Biochemist: The target is a SpoIIIAH-like family protein from Calditerricola satsumensis, possibly just one domain of it, and the binder is a nanobody.

Target sequence: MREEMRARQHEELLDVLASAEASAEAVAEAKKKLDALEDAASAEMQLEELIKAEGYADAVVMQQNGRVNVVVKAAELKPDQVLAIIHLVSNHLNISGRDVTVSFKP

Starting nanobody: QVQLVESGGGLVQSGDSLRLSCTASGRDFKDLLIGWYRQAPGKRRELVADILYDGRAHYADSVKGRFTISRDNTKDTVYLQMNSLKPEDTAVYYCNAFNLVTQEDYWGKGTQVTVSS

Predicted structure:
Amino acid sequence: MREEMRARQHEELLDVLASAEASAEAVAEAKKKLDALEDAASAEMQLEELIKAEGYADAVVMQQNGRVNVVVKAAELKPDQVLAIIHLVSNHLNISGRDVTVSFKP
Amino acid sequence: QVQLVESGGGLVQSGDSLRLSCTASGRDFKDLLIGWYRQAPGKRRELVADILYDGRAHYADSVKGRFTISRDNTKDTVYLQMNSLKPEDTAVYYCNAFNLVTQEDYWGKGTQVTVSS
């Protein structure tokens, strides 16, 4: 679902960039949105690697609507672990820690 | 429970500075994301700035470069230094504490800041 929606958005933006009928304003807006989409994906991958470097077997970072959800592969997360992940994510993305949610799955 | 006490509001002229304080009571101070929201008449309450226990801060675009949030963890107190104030900064400023672990929200009563032209 999420990955399919992002792929569709990416294709739609590429279609605007390739359109001979699109206005210069529409092309500029599409390019800006495409750059933002690619930057978000890169940031998620960087964060997933940073979180795994803290000792987790796997991590998924998903940005949507200005919020970030993090799921780590672990049997449990202690409060200090949750805080550390929130600090890492909020600092890396320069967003409020309020907008970061952390959960775990074994 | 967390209680928040704000101080430092008032009436100032455009271009002036003002410093707000918010003191938190409670044992979970390091779990708290503490910040300032503001609400002008007829408008939604909006984030101004917040700060983590380790001193890392986030600011609304409208105040970047003019406002500075800081945190004194020995006094359980957060400060908002507001420089180069503009009439559009006029609002009630609320201290907020959000517990990052429990996701509980706590709000102060608010302090009025009025910036005249």

Where is the site?

Structural biologist: It is mostly helical, running from the target's Pro79 through Asn91, then along a loop to Gly97 and Arg98. Residues are numbered sequentially along each chain, without an antibody numbering scheme. Every structure and binding effect here is computed, not measured. Each candidate is compared with the parent, the best design so far.

Biochemist: What comes of valine in place of the binder's Asp31, in CDR1?

Structural biologist: Predicted affinity is essentially unchanged. Aspartate only grazes the target's Leu83, and valine makes no stable contact, so there seems little to lose or gain. The starting design remains the parent.

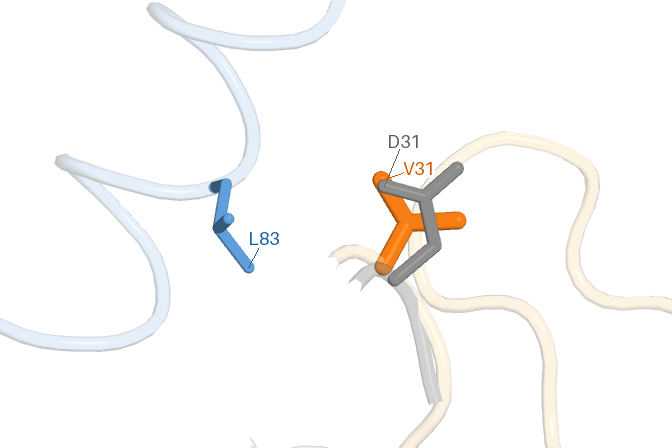
Valine in place of Asp31 near the target's Leu83, with the old side chain gray, the new one orange and target residues blue. Throughout, dashed lines are the polar contacts of just the one model drawn; the discussion ignores those that don't recur across predictions.

Biochemist: And leucine in place of Asp54 with phenylalanine in place of Arg56, both in CDR2?

Structural biologist: Predicted affinity increases, and this candidate becomes the parent. Leucine gives up aspartate's hydrogen bond to the target's His87 but still rests against it, while phenylalanine takes over arginine's packing on the target's Asn91. Uncharged side chains may be cheaper to bury here, though neither substitution can be credited alone.

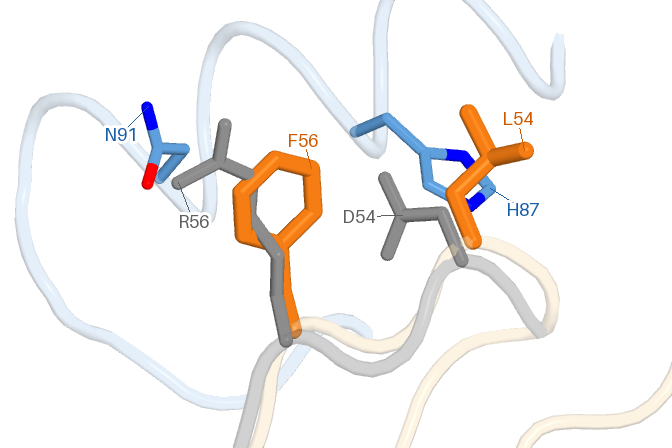
Leucine in place of Asp54 and phenylalanine in place of Arg56, with the target's His87 and Asn91.

Biochemist: What about tyrosine in place of Phe56, plus arginine in place of Leu100 in CDR3?

Structural biologist: Predicted affinity falls sharply. Tyrosine keeps the contact with the target's Asn91 and adds His87. Arginine stays against the target's Ile86 and hydrogen-bonds to the backbone of its Gly97 and Val100, but loses leucine's packing on Leu83. A charge beside that hydrophobic patch could be costly, although the tyrosine may share responsibility.

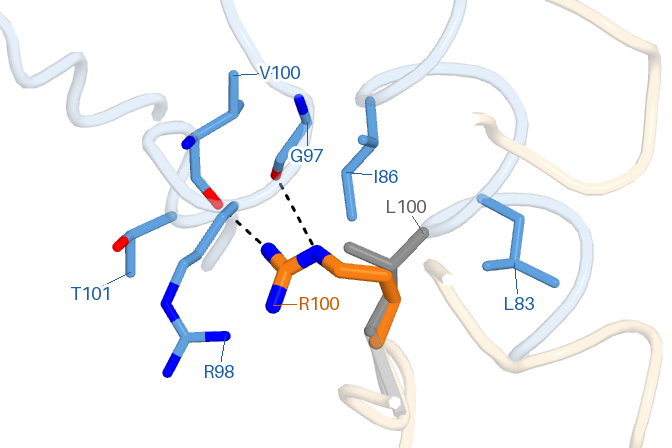
Arginine in place of Leu100, with the target's Leu83, Ile86, Gly97 and Val100.

Biochemist: How does arginine in place of Tyr53, in CDR2, fare?

Structural biologist: That candidate is less likely to bind, by the model. Both side chains merely brush the target's His87, so the contacts don't explain the decline. Tyr53 stays.

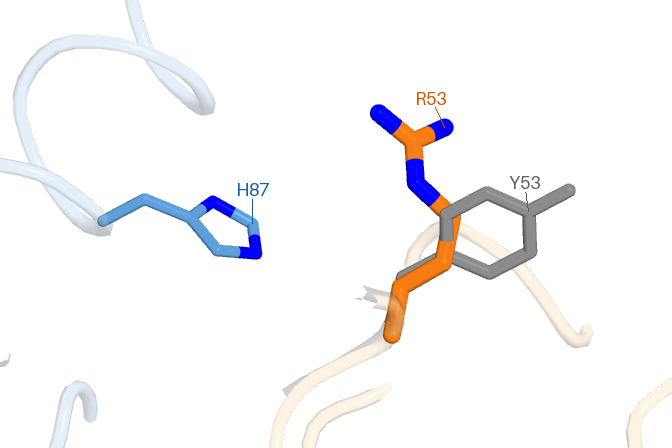
Arginine in place of Tyr53, near the target's His87.

Biochemist: Suppose we take glutamate in place of Asp31 and phenylalanine in place of Leu52, in CDR2.

Structural biologist: Predicted affinity holds about level, so the parent stands. Glutamate only skims the target's Pro79 and Leu83. Phenylalanine extends leucine's packing on His87 to Leu83 as well, but the binder's Leu54 comes off His87, and its framework Tyr37 loses a hydrogen bond to the target's Arg98. The gains and losses may cancel.

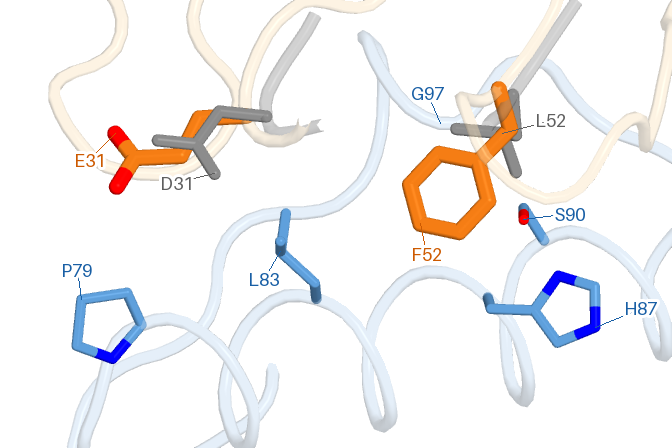
Phenylalanine in place of Leu52 and glutamate in place of Asp31, with the target's Pro79, Leu83 and His87.

Biochemist: What happens with arginine in place of Lys30 in CDR1 and leucine in place of Phe98 in CDR3?

Structural biologist: There is little change in predicted affinity, and neither is kept. Lysine's salt bridge to the target's Asp80 gives way to arginine's glancing contact with Asp80 and Leu83. Leucine lies against the target's Arg98, as phenylalanine does. The salt bridge therefore looks dispensable in this setting, unless the leucine compensates.

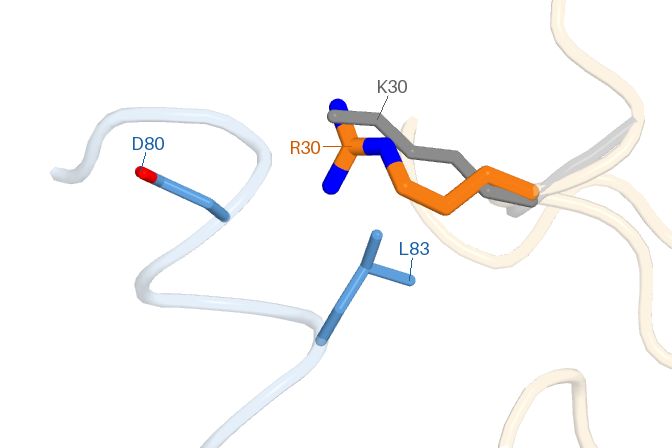
Arginine in place of Lys30, with the target's Asp80 and Leu83.

Biochemist: And asparagine in place of Asp50 in CDR2, together with isoleucine in place of Leu54?

Structural biologist: Predicted affinity is much lower. Asparagine preserves the hydrogen bond to the target's Ser96, and isoleucine the packing on His87. However, the binder's Tyr37 and Asn96 both lose their hydrogen bonds to the target's Arg98. Aspartate's negative charge may help hold that arginine in position, but the isoleucine's effect can't be separated out.

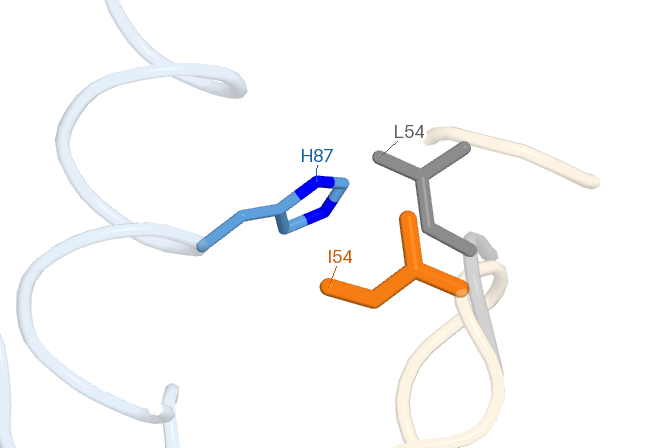
Isoleucine in place of Leu54, beside the target's His87.

Biochemist: What does tyrosine in place of Asp31 do?

Structural biologist: Predicted affinity rises, making this the new parent. Where aspartate hardly reaches the target's Leu83, tyrosine packs against Pro79, Asp80 and Leu83 and hydrogen-bonds to Asp80. A long ring with a polar tip probably covers surface that valine and glutamate cannot. The gain comes even though the binder's Leu100 and Val101 lose their packing on Leu83.

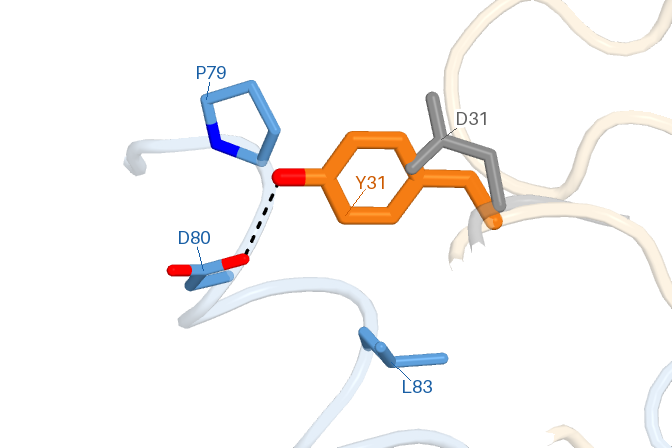
Tyrosine in place of Asp31, with the target's Pro79, Asp80 and Leu83.

Biochemist: And tyrosine in place of Leu33, also in CDR1?

Structural biologist: By the model, this candidate is far less likely to bind. Leucine sits against the target's Gly97 and Arg98, whereas with tyrosine no reliable binding arrangement emerges. Glycine lets a partner approach the backbone closely, so there may be no room for a ring. Leu33 stays.

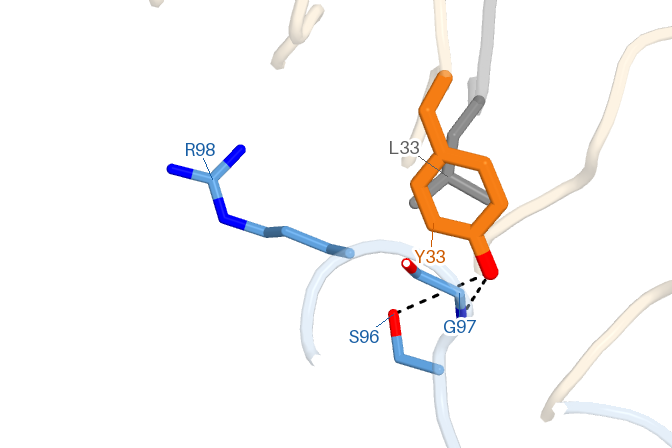
Tyrosine in place of Leu33, with the target's Ser96, Gly97 and Arg98.

Biochemist: How about tyrosine in place of Asp50 with asparagine in place of Leu54?

Structural biologist: Predicted affinity decreases steeply. In the parent, Asp50 hydrogen-bonds to the target's Ser96 and Leu54 leans on His87, but this candidate can't be placed on the target with confidence. Crowding at 50 or lost hydrophobic contact at 54 could be responsible. Both candidates that replace Asp50 also replace Leu54, so the two remain entangled.

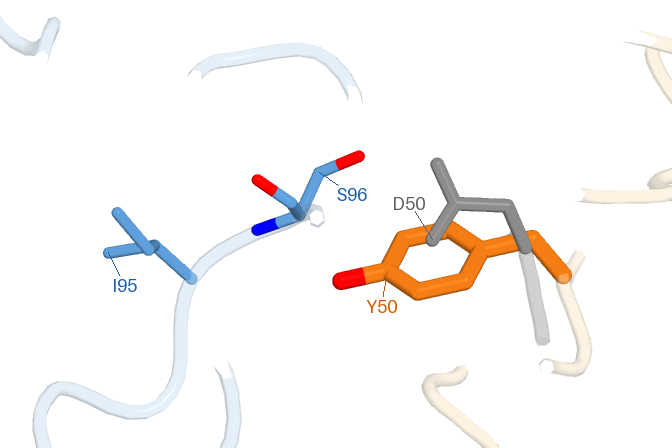
Tyrosine in place of Asp50, with the target's Ile95 and Ser96.

Biochemist: What of glutamate in place of Asp105, in CDR3?

Structural biologist: Predicted affinity barely moves. Either acid forms a salt bridge with the target's Arg98, which suggests the pairing tolerates a longer side chain. The parent keeps aspartate.

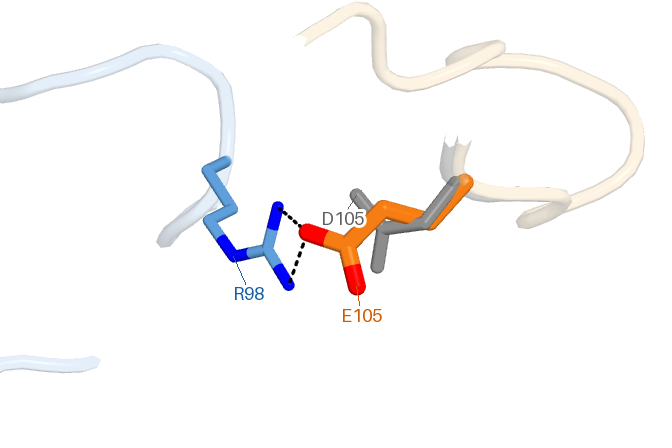
Glutamate in place of Asp105, with the target's Arg98.

Biochemist: And isoleucine in place of Leu52?

Structural biologist: Predicted affinity is higher, and the substitution is carried forward. Leucine packs on the target's His87 alone, while isoleucine also engages Leu83 and Ile86. Nearby, the binder's Leu54 gains contact with the target's Leu83, Leu100 with Gly97, and Val101 with Val82. The two side chains are isomers, so shape is the likely cause: branching nearer the backbone seems to fit this helix better.

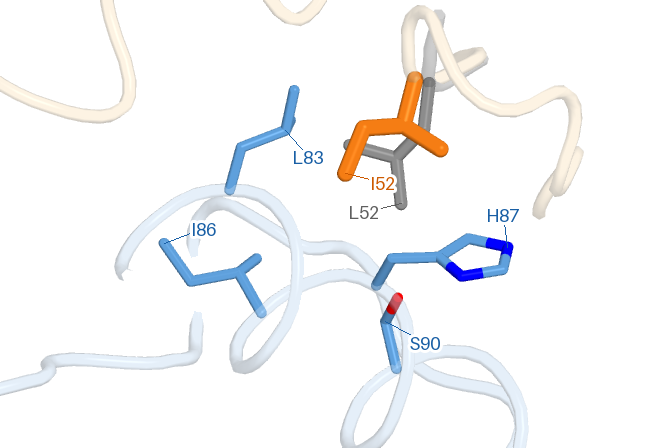
Isoleucine in place of Leu52, with the target's Leu83, Ile86 and His87.

Biochemist: What about leucine in place of Ile52, combined with lysine in place of Leu100?

Structural biologist: Predicted affinity falls. Leucine at 52 retains the target's Ile86 and His87 but loses Leu83. Lysine keeps the packing on Ile86 and Gly97 and adds hydrogen bonds to the backbone of the target's Gly97 and Val100. The binder's Phe56 gains His87, but its Tyr31 lets go of Asp80 and its Leu54 of Leu83. Undoing the isoleucine could explain the decline by itself, so lysine's share is unclear. Neither is kept.

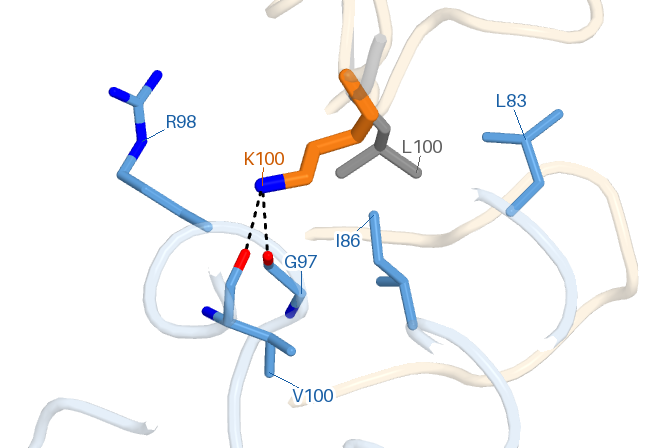
Lysine in place of Leu100, with the target's Ile86, Gly97 and Val100.

Biochemist: Does histidine in place of Gln103, in CDR3, make a difference?

Structural biologist: Predicted affinity is much the same. Glutamine just brushes the target's Thr101 and histidine has no lasting contact, so the position appears peripheral. The parent is unchanged.

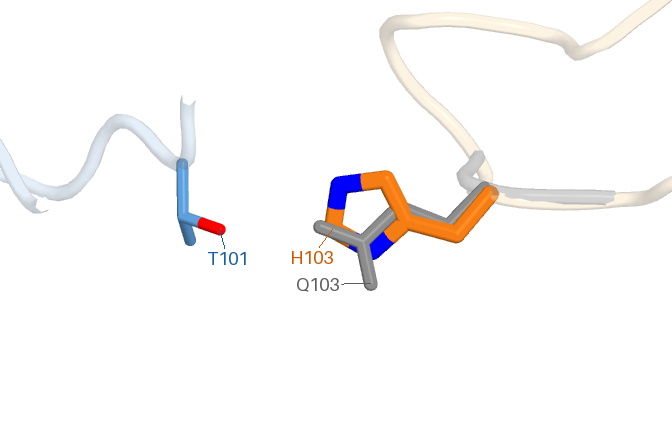
Histidine in place of Gln103, near the target's Thr101.

Biochemist: And isoleucine in place of Phe56?

Structural biologist: Here predicted affinity decreases greatly. In the parent, the ring spans the target's Ser90, Asn91 and Asn94. Isoleucine keeps Asn91 and picks up His87, but leaves Ser90 and Asn94. The binder's Ile52 also loses its packing on Leu83 and Ile86, and its Tyr31 on Asp80. Hydrophobicity alone seems insufficient, and the broad ring may help seat the whole interface. Phe56 stays.

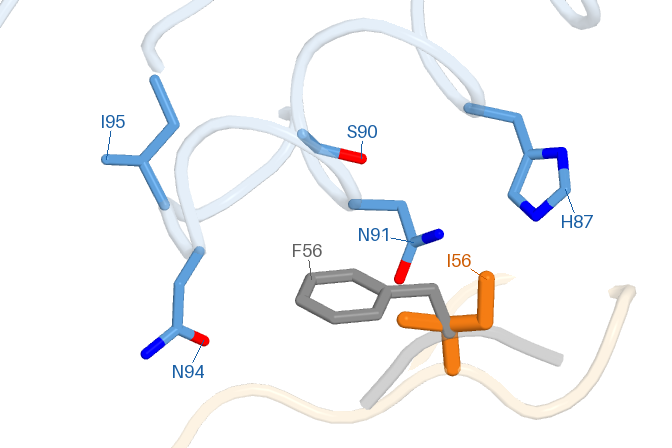
Isoleucine in place of Phe56, with the target's His87, Ser90, Asn91 and Asn94.

Biochemist: What follows from isoleucine in place of Val101, in CDR3?

Structural biologist: No real shift in predicted affinity. Both residues pack against the target's Pro79 and Val82, although the binder's Leu100 slips off Gly97. The extra carbon apparently adds nothing useful, and valine remains.

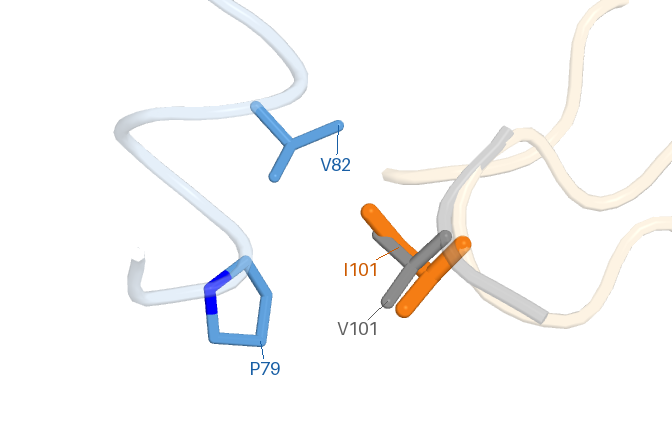
Isoleucine in place of Val101, with the target's Pro79 and Val82.

Biochemist: And aspartate in place of Tyr31?

Structural biologist: Predicted affinity is far lower. Tyrosine's packing on the target's Pro79, Asp80 and Leu83 and its hydrogen bond to Asp80 give way to a faint touch on Leu83. The binder's Leu100 regains Leu83, but Ile52 and Lys30 lose it, and Lys30's salt bridge to Asp80 breaks. Tyrosine thus seems to support its neighbours as well, and it stays.

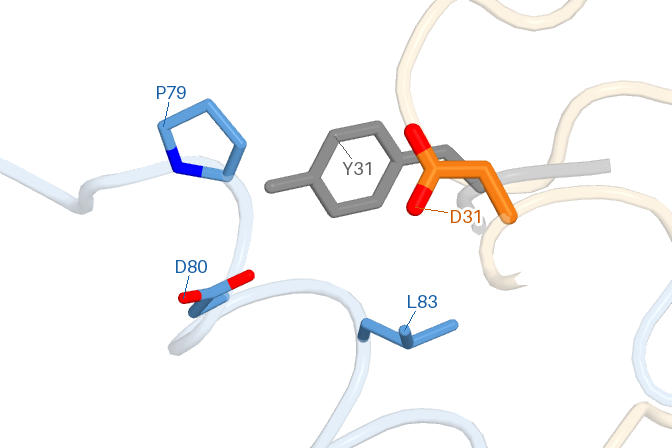
Aspartate in place of Tyr31, with the target's Pro79, Asp80 and Leu83.

Biochemist: Which design is best overall?

Structural biologist: The one with tyrosine in place of Asp31, isoleucine in place of Leu52, leucine in place of Asp54 and phenylalanine in place of Arg56. Its predicted affinity is far higher than the starting nanobody's, and its interface is modelled with confidence.

Final sequence: QVQLVESGGGLVQSGDSLRLSCTASGRDFKYLLIGWYRQAPGKRRELVADIIYLGFAHYADSVKGRFTISRDNTKDTVYLQMNSLKPEDTAVYYCNAFNLVTQEDYWGKGTQVTVSS

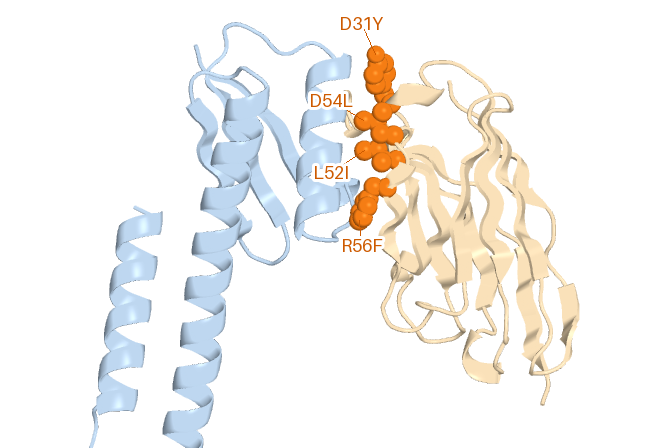
The whole final complex, with the target pale blue, the binder pale orange and side chains that differ from the start as orange spheres.

Biochemist: So what does this target want from a binder?

Structural biologist: The predictions favor close, largely hydrophobic coverage of its helix. That means tyrosine at binder position 31 over the target's Pro79, Asp80 and Leu83, isoleucine at 52 against Leu83, Ile86 and His87, and phenylalanine at 56 across Ser90, Asn91 and Asn94. The binder's Leu54, Leu100 and Val101 complete the patch, though leucine's own contribution at 54 or 100 is never isolated.

Beyond the helix, the favored design keeps a polar network. Its Asp50 hydrogen-bonds to the target's Ser96, and its His58 to the backbone of Asn94. The target's Arg98 gets hydrogen bonds from the binder's Tyr37 and Asn96, a salt bridge from an acid at 105, and packing from Leu33 and Phe98.

The predictions argue against tyrosine at binder position 33, arginine at 53, isoleucine at 56 and a return to aspartate at 31. Less certainly, because those substitutions come in pairs, they discourage replacing Asp50 or putting a positive charge at 100, even one that adds hydrogen bonds.